Recognition of RimM by a helical minibinder

The surface covered by the binder on ribosome maturation factor RimM, from Eubacteriales, was made of strands and loops, with a largely nonpolar stretch beside a more charged one. The binder, 64 residues long, laid two helices across it. All structures and effects described here were computed from a model of the interface, and none was measured.

Target sequence: MKQPYLECGKIINLHGFRGAVKMESYCDSPSVLAHLGTLWLREKESYRPVKVRHASVFRQFVIAELEGVESEDAANRLRGVTVYAAREDLPLKEGAFFIADLIGTPVRHADTGEAIGTLTDVTTGATADLYTVTLAGGGQALIPAVPAFVVRTDPDDAIYIRPIPGLLGEEAEK

Starting binder sequence: MEKLERREKVLEEHYEILSERYEELKEAGAEREARKVARKLRIISKMLKKVRKLKRDAEAAMAR

Backbone model:
Amino acid sequence: MKQPYLECGKIINLHGFRGAVKMESYCDSPSVLAHLGTLWLREKESYRPVKVRHASVFRQFVIAELEGVESEDAANRLRGVTVYAAREDLPLKEGAFFIADLIGTPVRHADTGEAIGTLTDVTTGATADLYTVTLAGGGQALIPAVPAFVVRTDPDDAIYIRPIPGLLGEEAEK
Amino acid sequence: MEKLERREKVLEEHYEILSERYEELKEAGAEREARKVARKLRIISKMLKKVRKLKRDAEAAMAR
């Protein structure tokens, strides 16, 4: 079952003295996060809505004024908290996939079919995303999510990559 | 060579973004999150060294 709420950002700091927060975006761009009218906070197994009164983009961050978060103390309690968006509120291009739907997909070599590992994380970048692949033999590989390296993506089968020979990954740290 | 340069550029970009995030997390006192970012930065740094070494080796081989 696909998750109805997807991680779209994280509150990393306060902004100002009236409860505004600075958020890191997990969306395709900070503009996507800034234009969401409602964000969701996870409380155990449920999600509660929080209306966004105002938001603006600052470099790679979003500065947001959240309804009900109107003091430094209130904003401070939200540091480190992940914010979610309803799946239907997020744009998705034809043929694209949400990152949450790709996590856990097997990764294989495009030419040989050899199992390489599993996609365990995606980091968003300005020019390209970076796939973190946990290798079958241990360790991790950081693969740019561009056609030069990612040949085909099929979450029902595998992500097929063509790595640079001899340059797959680094040993994982603890 | 072109794939190595592409990978280098993407890794450098991510390093810059994560470095800024690391500093913001340190200022906020979010040690656990800062350590996660620091680990990623270390992995990127190791990969960048490897990519750059391969570029130098390829250049040296072509010069022969």

Each mutant was built from, and compared with, the reference, meaning the best design so far.

Leu4Trp, Glu13Asp and Lys46Glu, within the binding region, were together predicted to disfavor binding. In the first helix, Leu4 had rested on target Ile164 and Glu13 had hydrogen-bonded to target Thr127; in the second, Lys46 had lain against target Glu170. Added bulk or charge repulsion may have interfered, but the mutant could not be placed reliably.

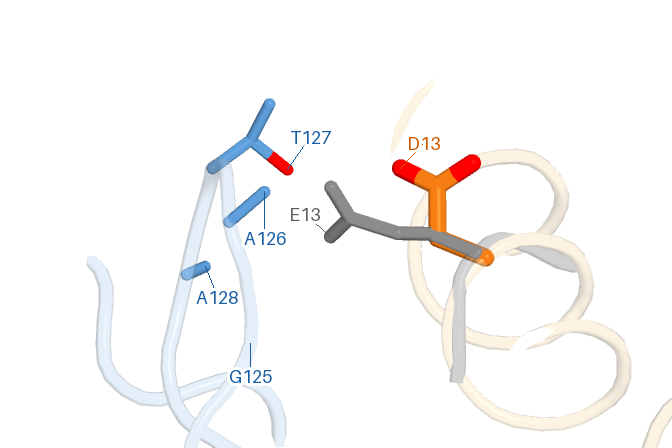
Glu13Asp, overlaid on the earlier pose near target Ala126 and Thr127, with the old side chain gray, the new orange and target residues blue. Here and below, any dashes link polar atoms that lie close in one sampled model; a bond that most other predictions lack is treated as absent in the text.

Leu11Lys with Lys50Arg appeared to impair modelled binding. Leu11 had packed against target Leu130 and Leu142, and Lys50 against target Leu167. No dependable pose emerged, although a charge between leucines would plausibly be costly.

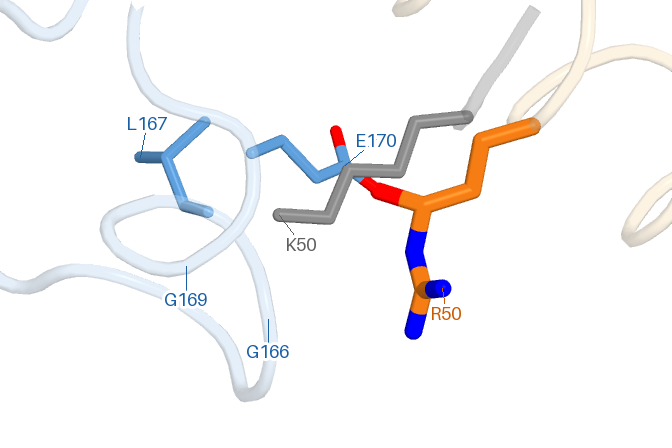
Lys50Arg with target Leu167, Gly169 and Glu170.

In this binder, Glu13Ala, Arg21Asn and Arg42Lys left predicted binding about the same. Ala13 gave up the hydrogen bonds to target Thr127, which suggested they were dispensable. Position 21, in the first helix, traded a salt bridge with target Glu24 for a hydrogen bond to target Gln60, while position 42 stayed peripheral.

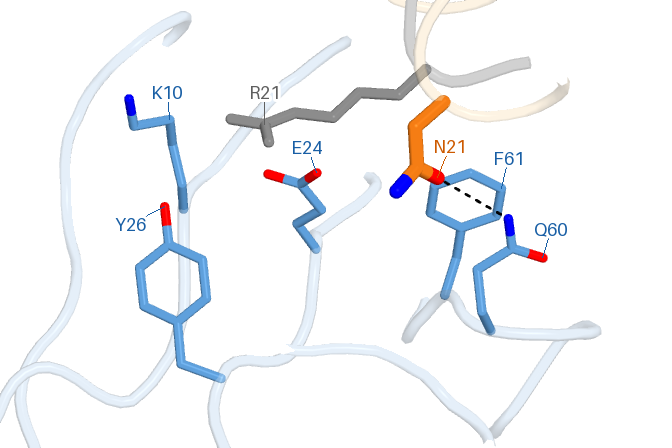
Arg21Asn with target Glu24, Gln60 and Phe61.

Lys3Glu with Lys40Leu weakened predicted affinity. Lys3 had hydrogen-bonded to the backbone of target Ala148 and Arg162, and Lys40, in the second helix, had paired with target Asp121. Neither new side chain could donate such bonds, a possible reason why the mutant found no convincing pose.

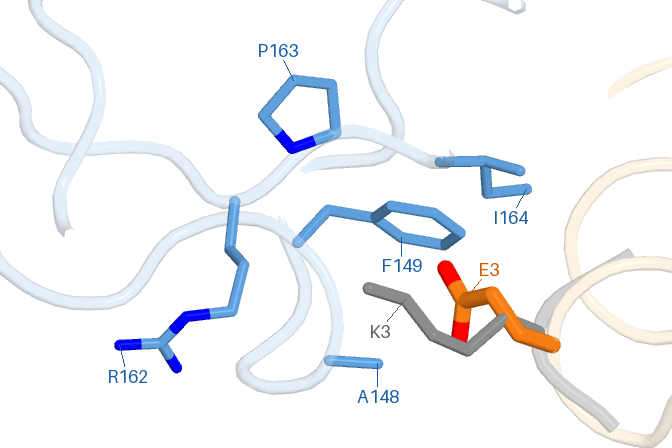
Lys3Glu, overlaid on the earlier pose near target Ala148, Phe149 and Arg162.

Glu13Asp and Leu25Glu had a neutral influence on computed binding. The shorter Asp13 still reached the backbone of target Ala126 and Thr127. Glu25, late in the first helix, lost most of the leucine's packing on target Ile12, perhaps offset by a new salt bridge from binder Lys50 to target Glu170.

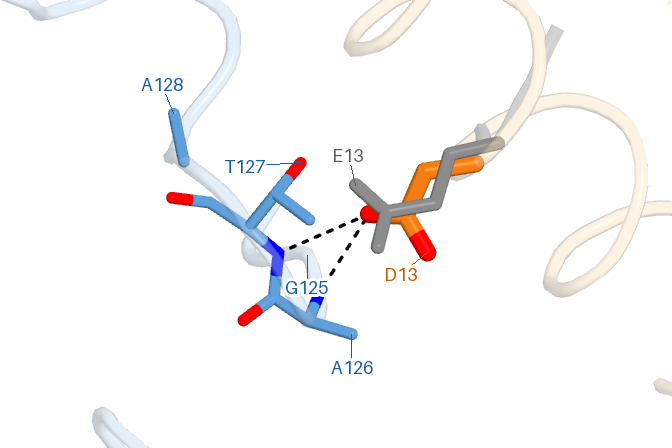
Glu13Asp with target Ala126 and Thr127.

Val10Ile with Glu24Asp, both in the first helix, appeared to improve modelled binding. Ile10 retained target Ala128 and Pro144 as partners, and its extra carbon may have filled that nonpolar site better. Asp24 kept target Phe61 but lost target Ile12 and a salt bridge to target Lys22, so the contacts did not readily explain the gain. This mutant became the reference.

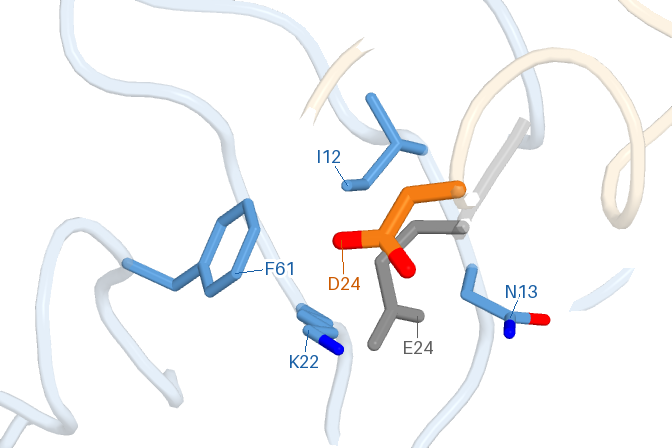
Glu24Asp with target Ile12, Lys22 and Phe61.

In this binder, Glu13Met and Ile43Phe sharply reduced predicted binding. Glu13 had bonded to target Thr127, and Ile43, in the second helix, had packed on target Leu142. No reliable pose resulted. Since alanine had been tolerated at 13, crowding by either larger side chain seemed likelier than the lost bonds.

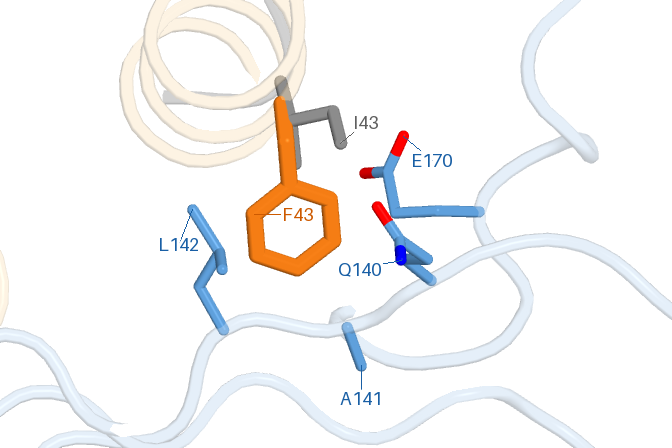
Ile43Phe, overlaid on the earlier pose near target Ala141 and Leu142.

Leu25Ser with Arg42Lys lowered expected affinity and left the pose uncertain. In this reference Leu25 only grazed target Ile12 and Glu24, and Arg42 had no lasting partner, so the contacts offered no explanation.

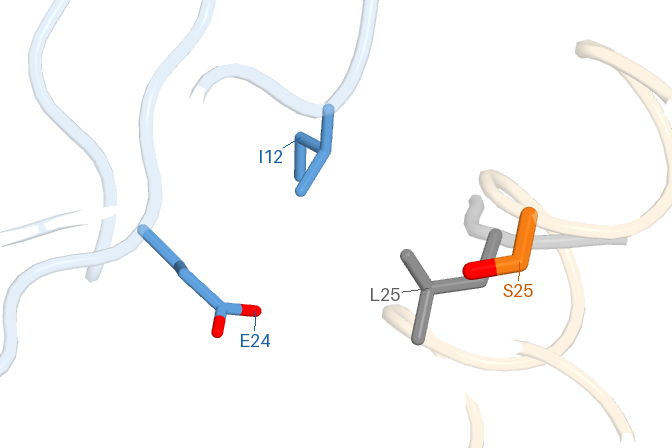
Leu25Ser with target Ile12 and Glu24.

Arg7Phe, Leu18Val and Met47Phe were predicted to favor binding strongly. Phe7, in the first helix, exchanged a hydrogen bond to the backbone of target Leu142 for packing on that residue, while keeping target Pro144, Phe149 and Leu167. Phe47, in the second helix, settled on target Ala141 and Leu142, which methionine had only brushed. Val18 made no lasting contact. The rings probably buried this nonpolar patch better, though neither was tested alone. All three replacements were carried forward.

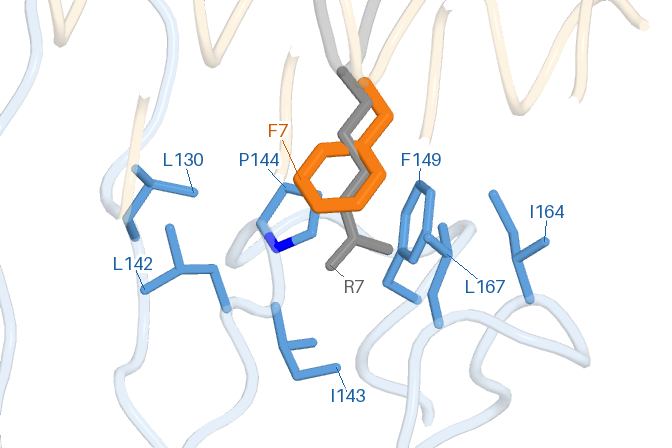
Arg7Phe with target Leu142, Pro144, Phe149 and Leu167.

Lys3Arg with Lys36Arg appeared to improve modelled binding. Arg3 preserved the lysine's backbone hydrogen bonds and its packing on target Ala148, Phe149 and Ile164. In the second helix, where Lys36 had lacked a partner, Arg36 formed a salt bridge with target Glu24, presumably through its longer reach. This mutant became the reference.

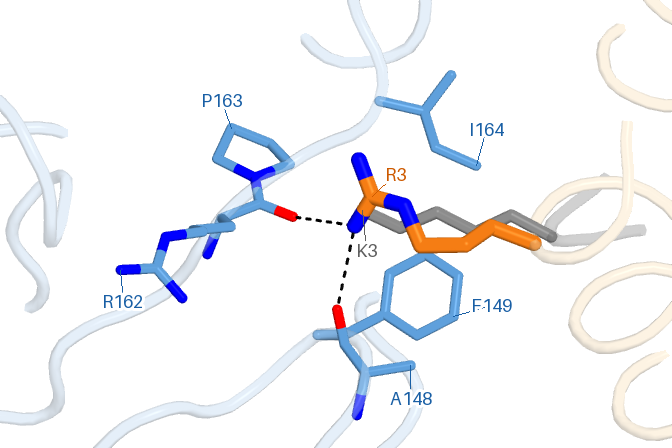
Lys3Arg with target Ala148, Phe149, Arg162 and Ile164.

In this binder, Ile17Met and Glu33Met reduced predicted binding. Position 17 remained a marginal contact near target Gly125. Position 33, in the second helix, left the vicinity of target Lys10 and Glu24 to pack on target Gly80. Binder Asp24 lost its salt bridge to target Arg59, and binder Arg36 approached target Lys10, suggesting that removing the acid disturbed the local charge balance.

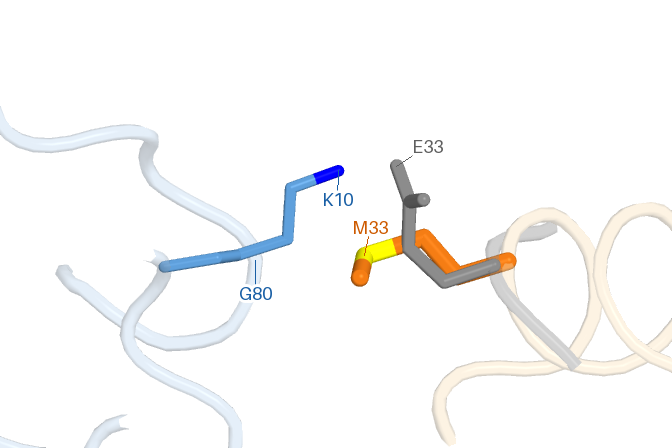
Glu33Met with target Lys10 and Gly80, the old binder overlaid on the new pose.

Val18Lys with Glu27Arg, both in the first helix, left predicted affinity much as it was. Lys18 merely brushed target Thr123 and Thr124. Arg27 turned a salt bridge with target Arg59 into a meeting of like charges, so that bridge seemed to matter little.

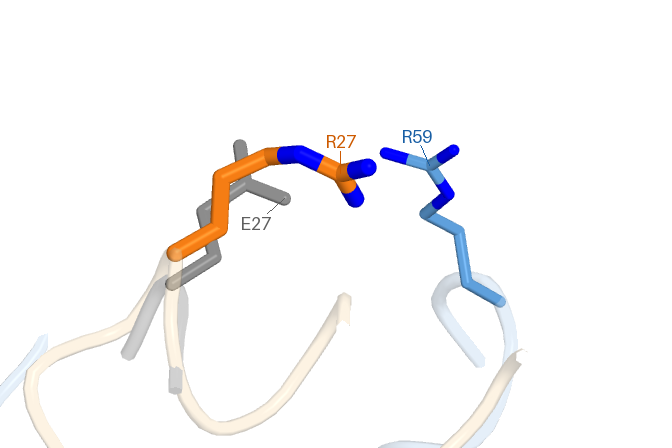
Glu27Arg with target Arg59.

Arg21Ala and Glu33Leu were computed to disfavor binding strongly. Both original residues had touched the target only lightly, near its Glu24, and neither successor held a contact. The cost may have been indirect, since binder Asp24 switched from target Arg59 to Lys22 and binder Ile10 left target Pro144.

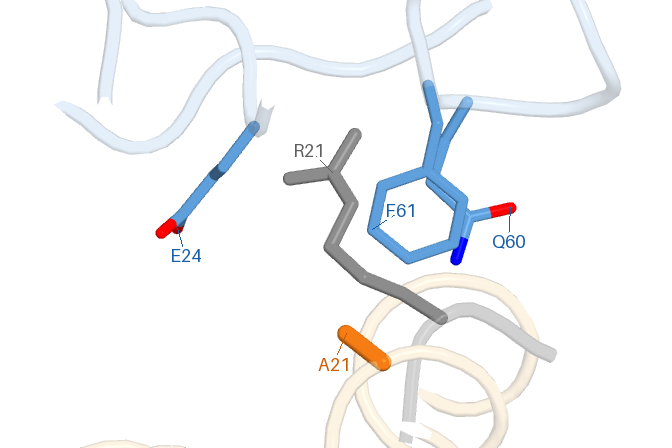
Arg21Ala with target Glu24, Gln60 and Phe61.

Arg36Gln with Lys40Glu appeared to impair modelled binding. The salt bridges to target Glu24 and Asp121 both disappeared; Gln36 found no partner and Glu40 only skimmed target Thr123. As with the earlier Lys40Leu mutant, the result was consistent with a preference for positive charge on this face of the second helix.

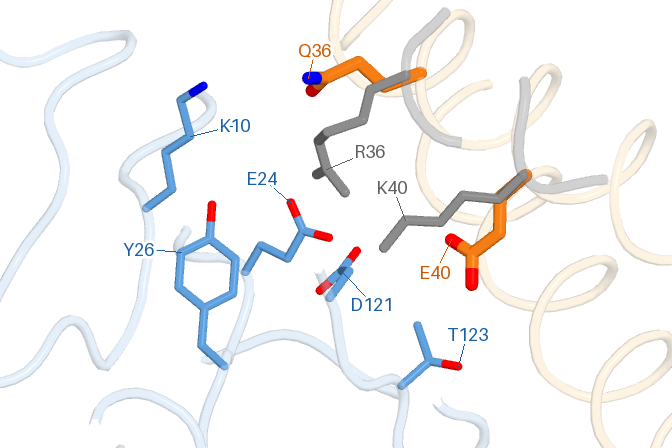
Lys40Glu and Arg36Gln with target Glu24, Asp121 and Thr123.

In this binder, Arg21Gln, Glu33Met and Phe47Trp reduced predicted binding. Gln21 packed on target Phe61, Met33 on target Lys10 and Gly80, and Trp47 added target Leu167 to the phenylalanine's partners. These gains apparently failed to offset the separation of binder Asp24 from target Arg59 and of binder Leu25 from target Phe61.

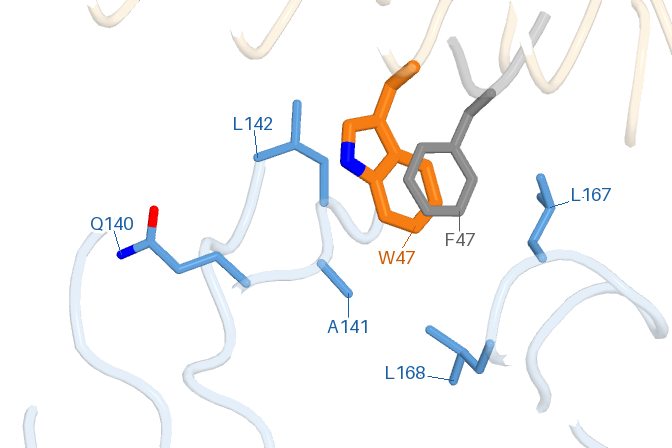
Phe47Trp with target Ala141, Leu142 and Leu167.

Leu25His with Glu33Met weakened expected affinity. Position 25 moved from target Phe61 to Ile12 and hydrogen-bonded to target Glu24, while Met33 packed on target Lys10. Binder Asp24 and Glu27 both lost their bridges to target Arg59. The recurring loss of the Asp24 bridge hinted that Glu33 helped position this region, although it was never replaced alone.

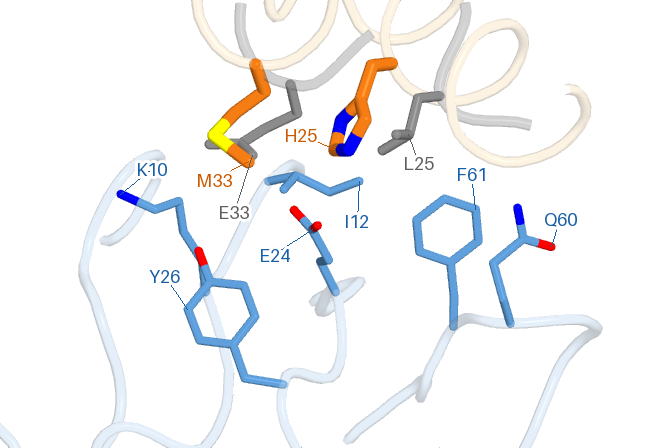
Leu25His and Glu33Met with target Lys10, Ile12, Glu24 and Phe61.

Leu25Asn and Phe47Leu were predicted to disfavor binding strongly. Asn25 lost target Phe61 and only grazed target Ile12. Leu47 kept target Leu142 but not Ala141, and binder Phe7 also parted from Leu142. Thinner coverage of both nonpolar sites was a plausible cause.

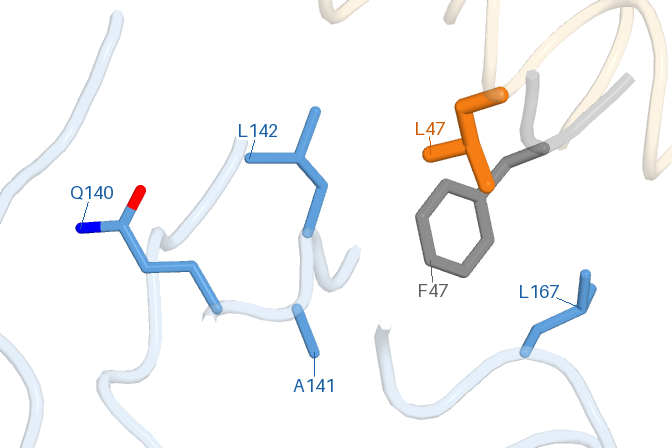
Phe47Leu with target Ala141, Leu142 and Leu167.

The best design overall combined Lys3Arg, Arg7Phe, Val10Ile, Leu18Val, Glu24Asp, Lys36Arg and Met47Phe. It was predicted to bind far better than the starting binder, with a confidently modelled interface.

Final binder sequence: MERLERFEKILEEHYEIVSERYEDLKEAGAEREARRVARKLRIISKFLKKVRKLKRDAEAAMAR

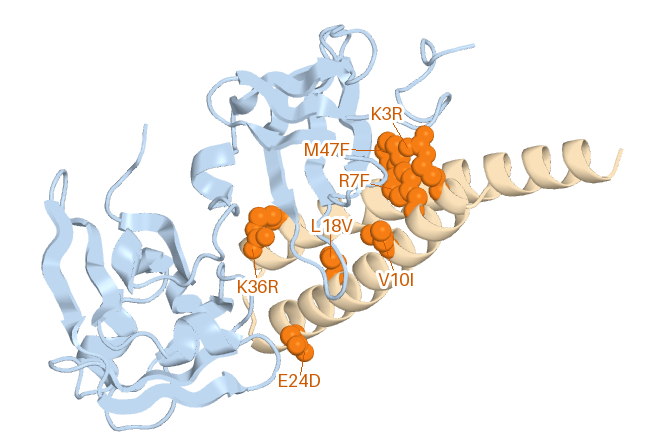
The whole final complex, with the target pale blue, the binder pale orange and side chains differing from the start as orange spheres.

The predictions favored, above all, nonpolar coverage of target Leu130, Ala141, Leu142, Pro144, Phe149 and Leu167, supplied by phenylalanines at binder positions 7 and 47 and aliphatic side chains at 10, 11 and 43. Around that core they favored arginine at binder position 3 for the target backbone, and positive charges at 36 and 40 for target Glu24 and Asp121. Binder His14 bonded to the backbone of target Ala128 but was never varied. At the charged end, the preferred arrangement kept binder Asp24 by target Arg59, binder Leu25 on target Phe61, and glutamate at 33, while positions 13, 18, 27 and 42 tolerated some change. Best avoided, with the caveat that replacements always came in groups, were charge at 11, acids at 3 or 40, a ring at 43, leucine or tryptophan at 47, neutral polar residues at 25 and nonpolar residues at 33.